# Side-chain swaps in a minibinder against a bacterial GrpB family protein

The target is a bacterial GrpB family protein: MTSERQNDGPVREVRVVPYDPAWPRQFLEEAERLRAVFGRELVDIHHIGSTSVPGLAAKPIIDILPVVRDIGVVDRFNGAMEELGYEAMGELGLPGRRYFRRTHVRDGFVCHTHHVHVYALGNPEIDRHLAFRDYLRANPEVARRYAELKQELARRFPHDIEGYMDGKDVFIKDVERTALAWWRRR

The starting minibinder is: QETRAERAFRRLLAEFFFDDSRDPGNRENIAALFEALRDDDDDDDDDRAERRRLFRRFDWFLVW

Predicted complex (target, then binder):
Amino acid sequence: MTSERQNDGPVREVRVVPYDPAWPRQFLEEAERLRAVFGRELVDIHHIGSTSVPGLAAKPIIDILPVVRDIGVVDRFNGAMEELGYEAMGELGLPGRRYFRRTHVRDGFVCHTHHVHVYALGNPEIDRHLAFRDYLRANPEVARRYAELKQELARRFPHDIEGYMDGKDVFIKDVERTALAWWRRR
Amino acid sequence: QETRAERAFRRLLAEFFFDDSRDPGNRENIAALFEALRDDDDDDDDDRAERRRLFRRFDWFLVW
Repeated sequence: MTSERQNDGPVREVRVVPYDPAWPRQFLEEAERLRAVFGRELVDIHHIGSTSVPGLAAKPIIDILPVVRDIGVVDRFNGAMEELGYEAMGELGLPGRRYFRRTHVRDGFVCHTHHVHVYALGNPEIDRHLAFRDYLRANPEVARRYAELKQELARRFPHDIEGYMDGKDVFIKDVERTALAWWRRR
Repeated sequence: QETRAERAFRRLLAEFFFDDSRDPGNRENIAALFEALRDDDDDDDDDRAERRRLFRRFDWFLVW
């Protein structure tokens, strides 16, 4: 009994919590700090991810999408981002993105609080996220079904990220297709 | 049968989301896993498509 914290192994639970009405304010507060970092490079800044959709249960991580003029210039801001508590992680697998994560240690474990996904103006990944967000905002019944699905998957697969991800794949693909078609015709 | 890319992807998920901030190699481990998943000049179109699919799945999980 010498290790009490995570004696069941290193895998933590997939954590989905009810929508928190403080999330929009948490986004706005962090967005102001990020505006100060990016300065004139910043074209726009968006709240994305599940915390950006009212009523949607989510992992309690604020996802932020700054739109910049030149993605290559973003690397010059890595120092300033680190001063805010962010870890710069480059493209993280998506060419033309800069990814940053902000964490806190809570109860001896690292908890992610904010993820920042920077794209240059005109990158189609911006539309992918905004279309998905705006579609769910405009269609609360779809958002409710997604919340119920995520909560069920977190219950069934609390220690199995891949099982959780597999359970969402069909829903995500269907909604993405619908949202992008809807977005393009507006 | 699990591919090399799928094995690396599973390790990436574990390293990224269940890290201990006291682990002094976490960021380097993540970078090495992404490097192991990068396109190779010898890769065919199916290999590149698989990696693109895995990175898109990772991003959907990360954000949504």

All structures and effects on binding described here are computed, and none has been checked by experiment.

## The first helix, its loop and the C-terminal end

The first variant carries A14R, S21P and V63T, and its predicted affinity is higher than the starting design's. On helix 1, R14 reaches target E162 with a salt bridge that alanine could not make. In the loop, P21 settles against target R101 and T103. T63 keeps valine's contacts, including a backbone hydrogen bond to target S50, while placing a hydroxyl near the target's polar D63, H117 and H129. Any of these could help, and the variant becomes the reference.

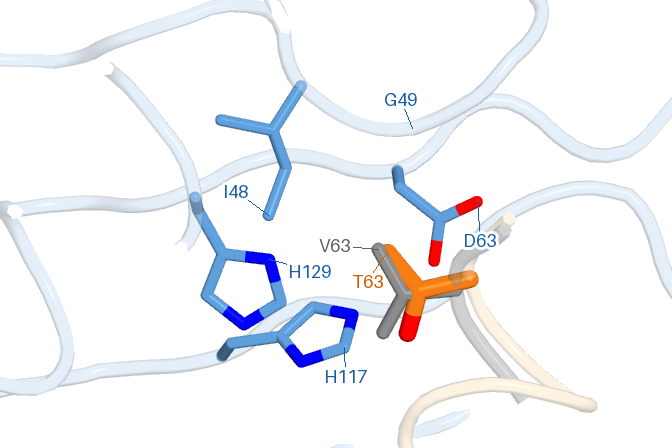
V63T beside target I48, D63, H117 and H129, with the old side chain gray, the new one orange and target residues blue. The close-ups each come from a single predicted structure, whose polar contacts are dashed; the discussion ignores those that don't recur across predictions.

R10A, F17L and F18L together are predicted to be neutral, so the reference stays. A10 gives up a salt bridge to target E162. L17 retains target H112 but loses K59, I61 and I161, while L18 still touches target E13 and I161. Neither aromatic ring appears essential.

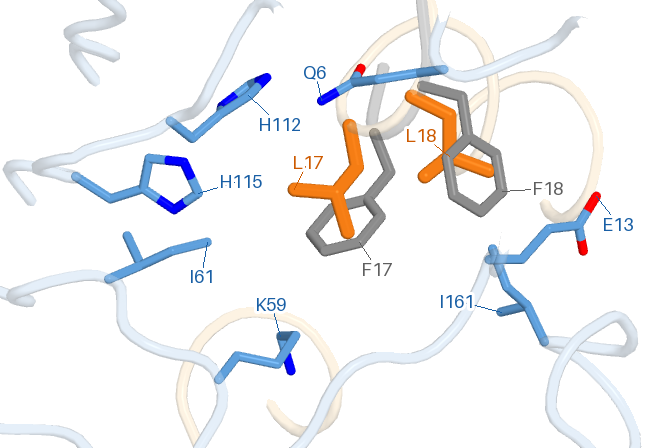
F17L and F18L near target E13, K59, I61, H112 and I161.

With F16E, R56F and F61Y, the binder is predicted to bind worse than the reference. F16 lies against target M89, L92, R101 and H112, a largely nonpolar contact that glutamate all but abandons. On helix 3, F56 cannot keep arginine's salt bridge to target E125. Y61 preserves most of the old ring's contacts, making the other two swaps likelier causes.

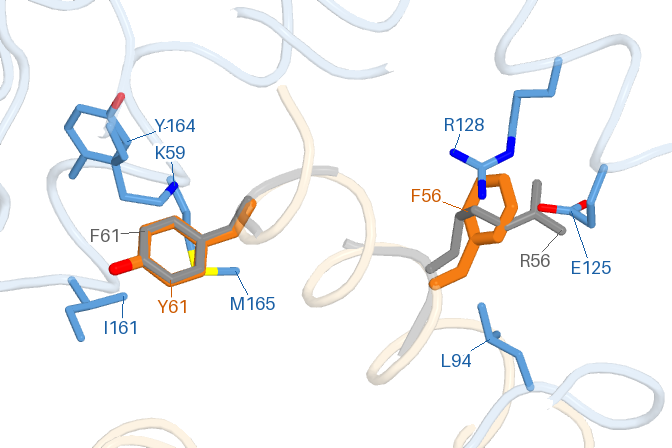
F61Y and R56F with target K59, E125, R128, I161, Y164 and M165.

Combining R10Y, P21N and F58L leaves predicted affinity about level, and the reference is kept. Y10 trades the salt bridge to target E162 for contact with M165, and N21 hydrogen-bonds to target E87. L58 covers target L92 as phenylalanine did, suggesting that a smaller hydrophobe can serve there.

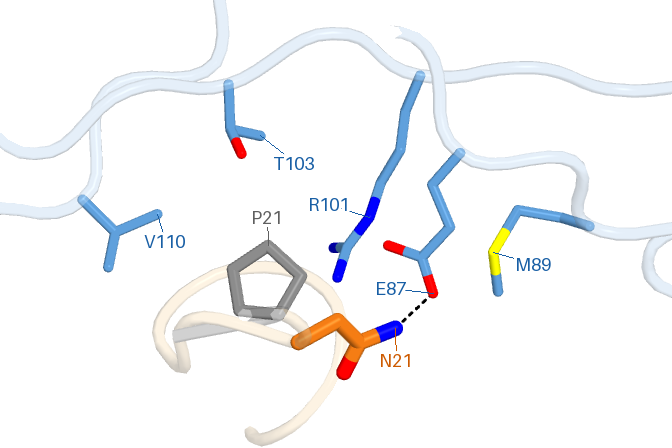
P21N near target E87, R101, T103 and V110.

The variant with F17D, R56E and T63H is predicted to bind far more weakly and is dropped. D17 leaves its contacts for a salt bridge with target R12, and E56 loses the pairing with target E125. The bulkier H63 hydrogen-bonds to target D63 and H115 but no longer touches I48 or H129. The binder also shifts, so new hydrogen bonds may come at the cost of overall fit.

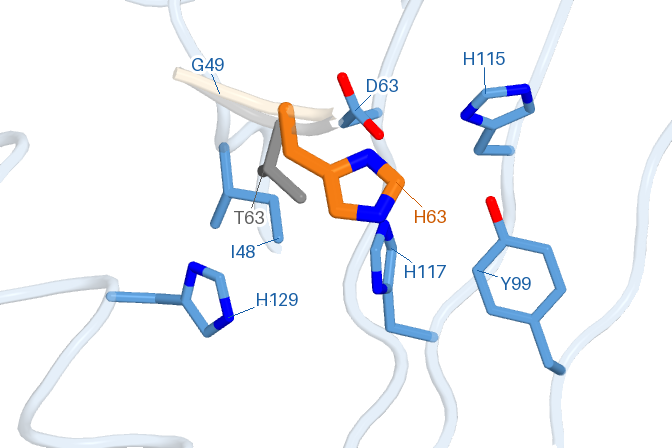
T63H among target I48, D63, Y99, H115, H117 and H129.

## Helix 3 and the loop after helix 1

F18S, R27L and R57E are disfavored by the calculation relative to the reference. S18 makes no lasting target contact, while L27 on helix 2 rests against target E87. R57 forms salt bridges with target D166 and D169; glutamate gains one with K173 but faces the like charge of D169. That reversal plausibly hurts.

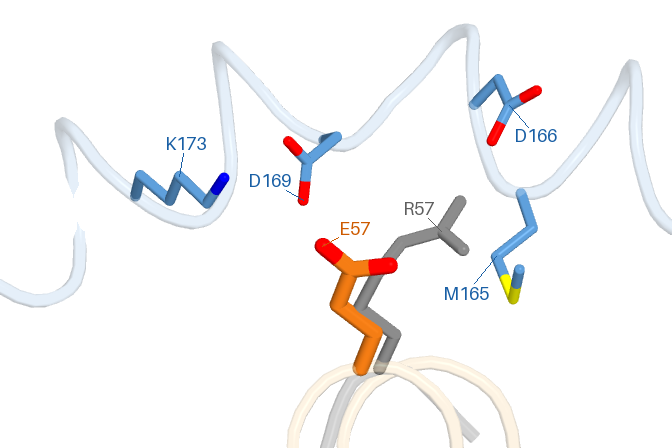
R57E near target M165, D166, D169 and K173.

Predicted affinity is also lower with D20T, R52K and W60E. T20 only grazes target V110, and K52 loses touch with target P95. The broad ring of W60 spans target R128, F132, I172 and E176. Glutamate keeps only I172 and brings negative charge close to E176, probably the main cost.

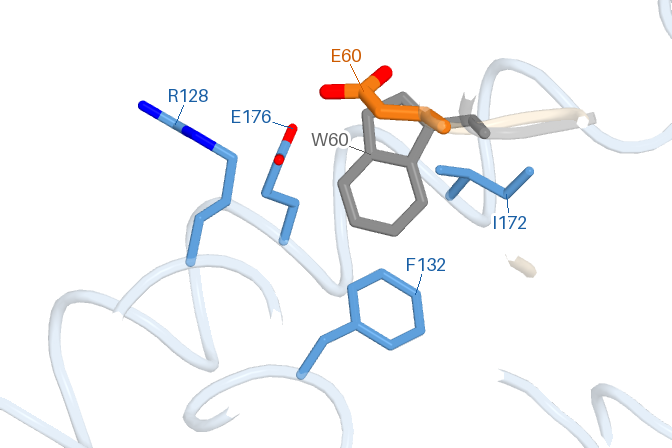
W60E with target R128, F132, I172 and E176.

F16L, F18M and L62Q yield a binder predicted to bind worse than the reference. Although hydrophobic, L16 loses nearly all of phenylalanine's contacts, so ring size or shape may matter here. M18 lets go of target I161, and Q62 replaces nonpolar contact with target Y99 by a hydrogen bond.

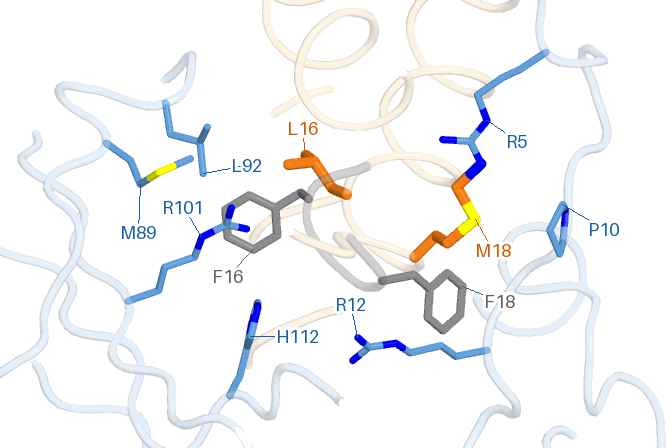
F16L and F18M near target R12, M89, L92, R101 and H112.

The set F9Y, P21K and R57T is predicted to be deleterious. Y9 leans on target M165. K21 pairs with target E87 but sits near the positive R101. The short, neutral T57 loses the salt bridges to target D166 and D169, again hinting that this acidic patch prefers a long cation.

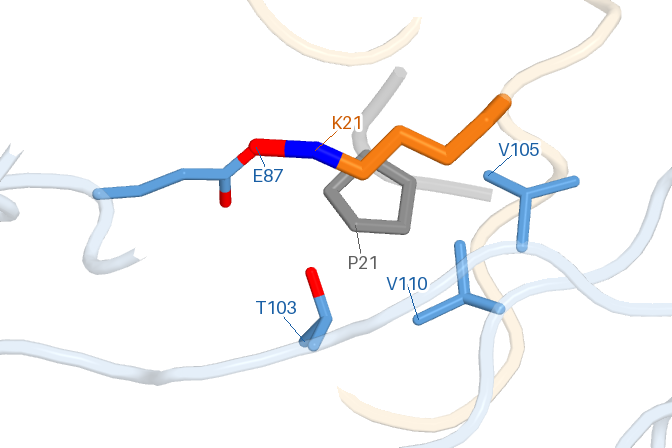
P21K near target E87, T103, V105 and V110, with the old binder laid onto the new pose.

R14Y, R56L and T63N lower predicted affinity, leaving the reference in place. Y14 and L56 find nonpolar partners in target I161 and L94 but surrender salt bridges to E162 and E125. N63 hydrogen-bonds to target H117 while losing I48 and H129, so polarity alone does not seem to reproduce threonine's fit.

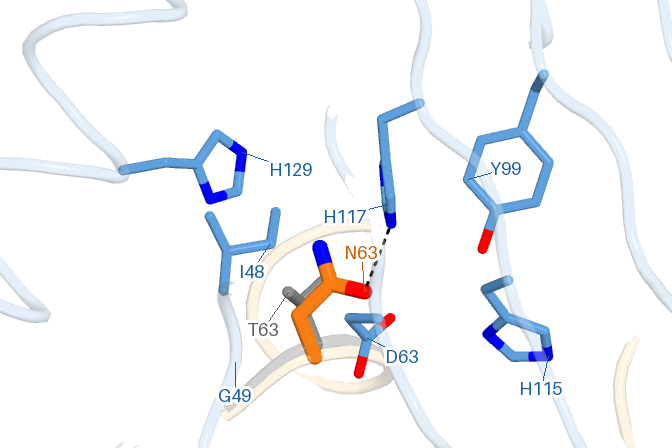
T63N among target I48, D63, H117 and H129.

The calculation strongly disfavors R52S, F55L and L62K. It gives no reliable bound arrangement, so the new contacts are unknown. In the reference, R52 touches target P95, F55 covers target L92 and G93, and L62 meets target Y99. Burying a lysine charge at that last site could be costly, but this is conjecture.

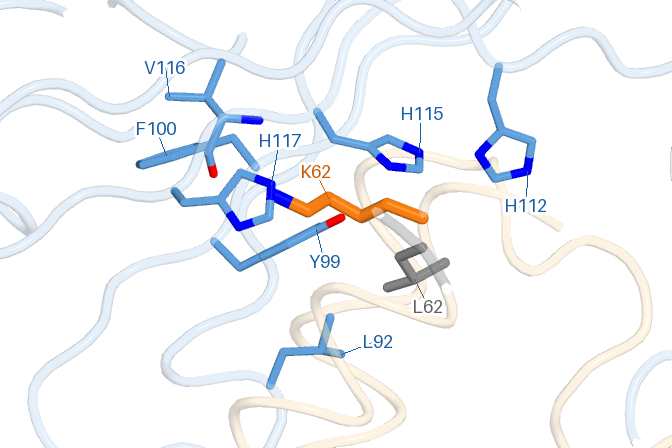
L62K near target L92, Y99, H115 and H117, with the variant laid onto the earlier design's pose.

With R52I, F58L and D59N, binding is predicted to be weaker than the reference's. I52 keeps target P95, while L58 this time loses target L92. N59 can hydrogen-bond to target R97 and H117 but lacks aspartate's salt bridges to R97 and R128. Since F58L appeared in a neutral variant, the missing charge is a reasonable suspect.

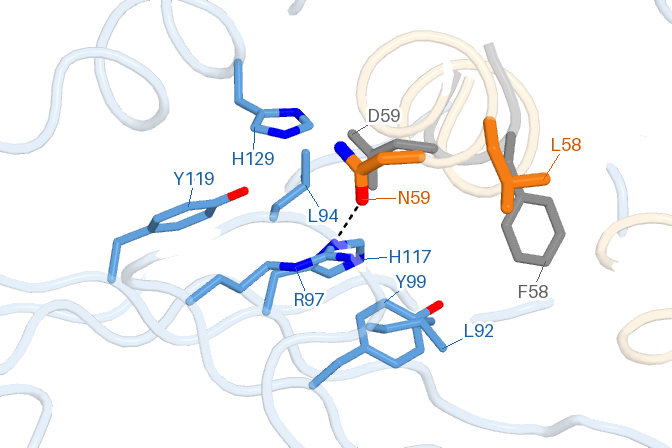
D59N and F58L with target L92, L94, R97, H117 and H129.

## The terminal pocket and flanking contacts

F17L, T63M and W64Y are predicted to bind worse as a group. L17 repeats its previously tolerated retreat to target H112, and M63 retains threonine's partners. The terminal W64 occupies a pocket that includes target V53, H129, F132, R133 and L136. Tyrosine keeps the backbone hydrogen bonds but loses V53, H129 and R133, suggesting that the smaller ring underfills it.

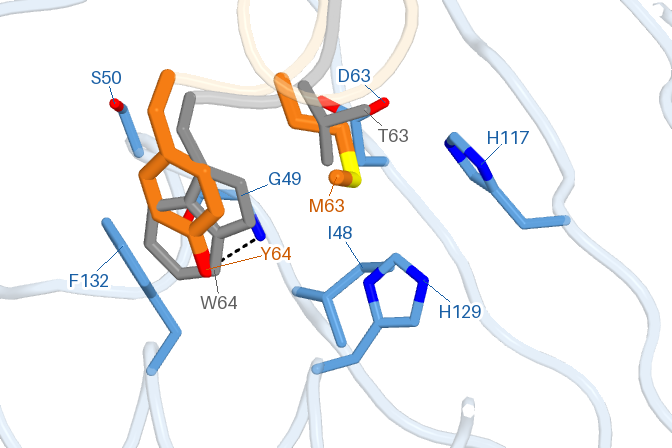
W64Y and T63M near target I48, G49, S50, D63, H129 and F132.

Introducing D20F, F55W and L62F gives lower predicted affinity than the reference. F20 adds contact with target R101 and a backbone hydrogen bond to V110, and W55 still covers target L92 and G93. F62, however, loses target Y99 and just brushes H115. An aromatic ring may fit poorly where leucine sits.

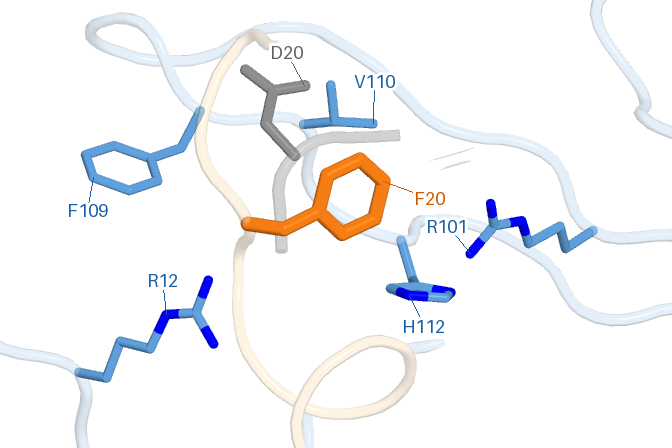
D20F near target R101, V110 and H112, with the old binder laid onto the new pose.

The variant bearing D20E, R56D and R57N has much lower predicted affinity and is set aside. E20 still touches target V110. D56 pairs with target R128 but faces the like charge of E125, and N57 loses target D166 and D169. Removing both arginines probably spoils the charge match along helix 3.

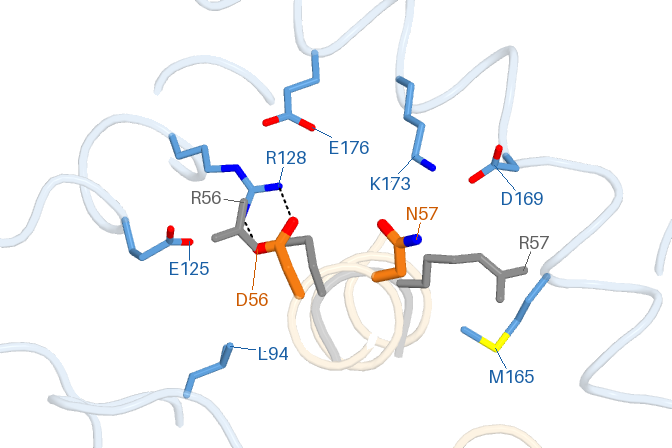
R56D and R57N with target E125, R128, M165, D169 and K173.

D19P, R48Q and L62I are predicted to bind more tightly, and this variant becomes the reference. P19 exchanges a salt bridge with target R12 for contact with V110 and may stiffen the loop. Neither residue at binder position 48 steadily touches the target. I62 remains against target Y99, keeping the site aliphatic. The contacts do not single out a cause.

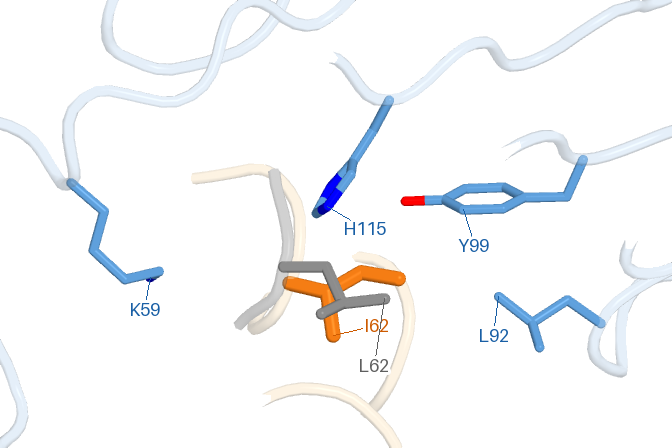
L62I near target K59, L92, Y99 and H115.

Against this reference, F18A, F55V and F61Q are predicted to be neutral and are not carried forward. A18 loses target I161 but makes a backbone hydrogen bond to R12, and V55 touches target G93 and L94. Q61 gives up target I161 and Y164 while hydrogen-bonding to the backbone of M165. These three rings appear replaceable, at least together.

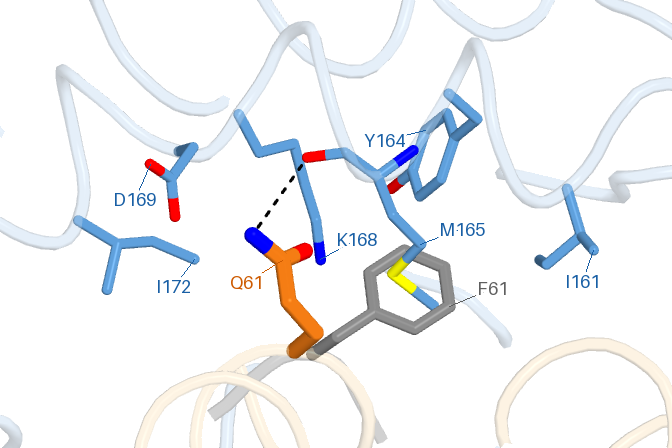
F61Q beside target I161, Y164, M165 and K168.

## The final design and the target's preferences

The best design overall carries A14R, D19P, S21P, R48Q, L62I and V63T, and is predicted to bind far better than the start: QETRAERAFRRLLREFFFPDPRDPGNRENIAALFEALRDDDDDDDDDQAERRRLFRRFDWFITW

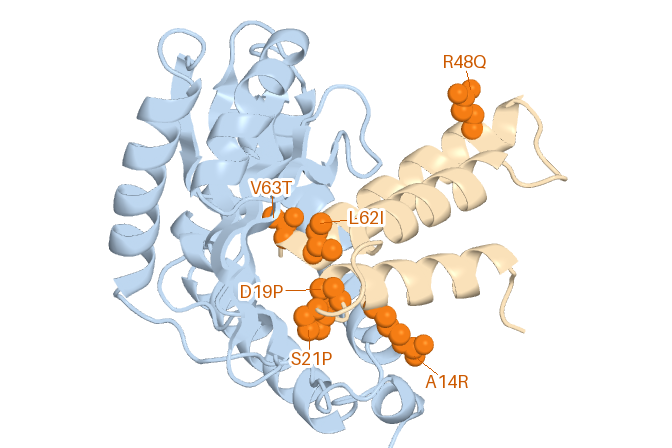
The final complex, with the target pale blue, the binder pale orange and side chains that differ from the start as orange spheres.

Because swaps always come in groups, each positional preference is an inference. The predictions favor large aromatics at three binder sites: F16 against target L92, R101 and H112; W60 across target F132 and I172; and W64 in the pocket by target V53, F132 and L136. They also favor matched charges on helix 3, with R56 facing target E125, R57 facing target D166 and D169, and D59 facing target R97 and R128.

Near the binder's C-terminus, the calculation prefers an aliphatic residue at 62, against target Y99, and a small branched one at 63, whose backbone bonds to target S50. Loop prolines at 19 and 21 accompany the predicted gains. Binder positions 10, 17, 18, 55, 58 and 61 accept at least some alternatives.

The predictions argue against shrinking the three key aromatics, neutralizing or reversing the helix 3 charges, and placing polar or aromatic side chains at 62 or larger ones at 63, even when the swap offers a new hydrogen bond.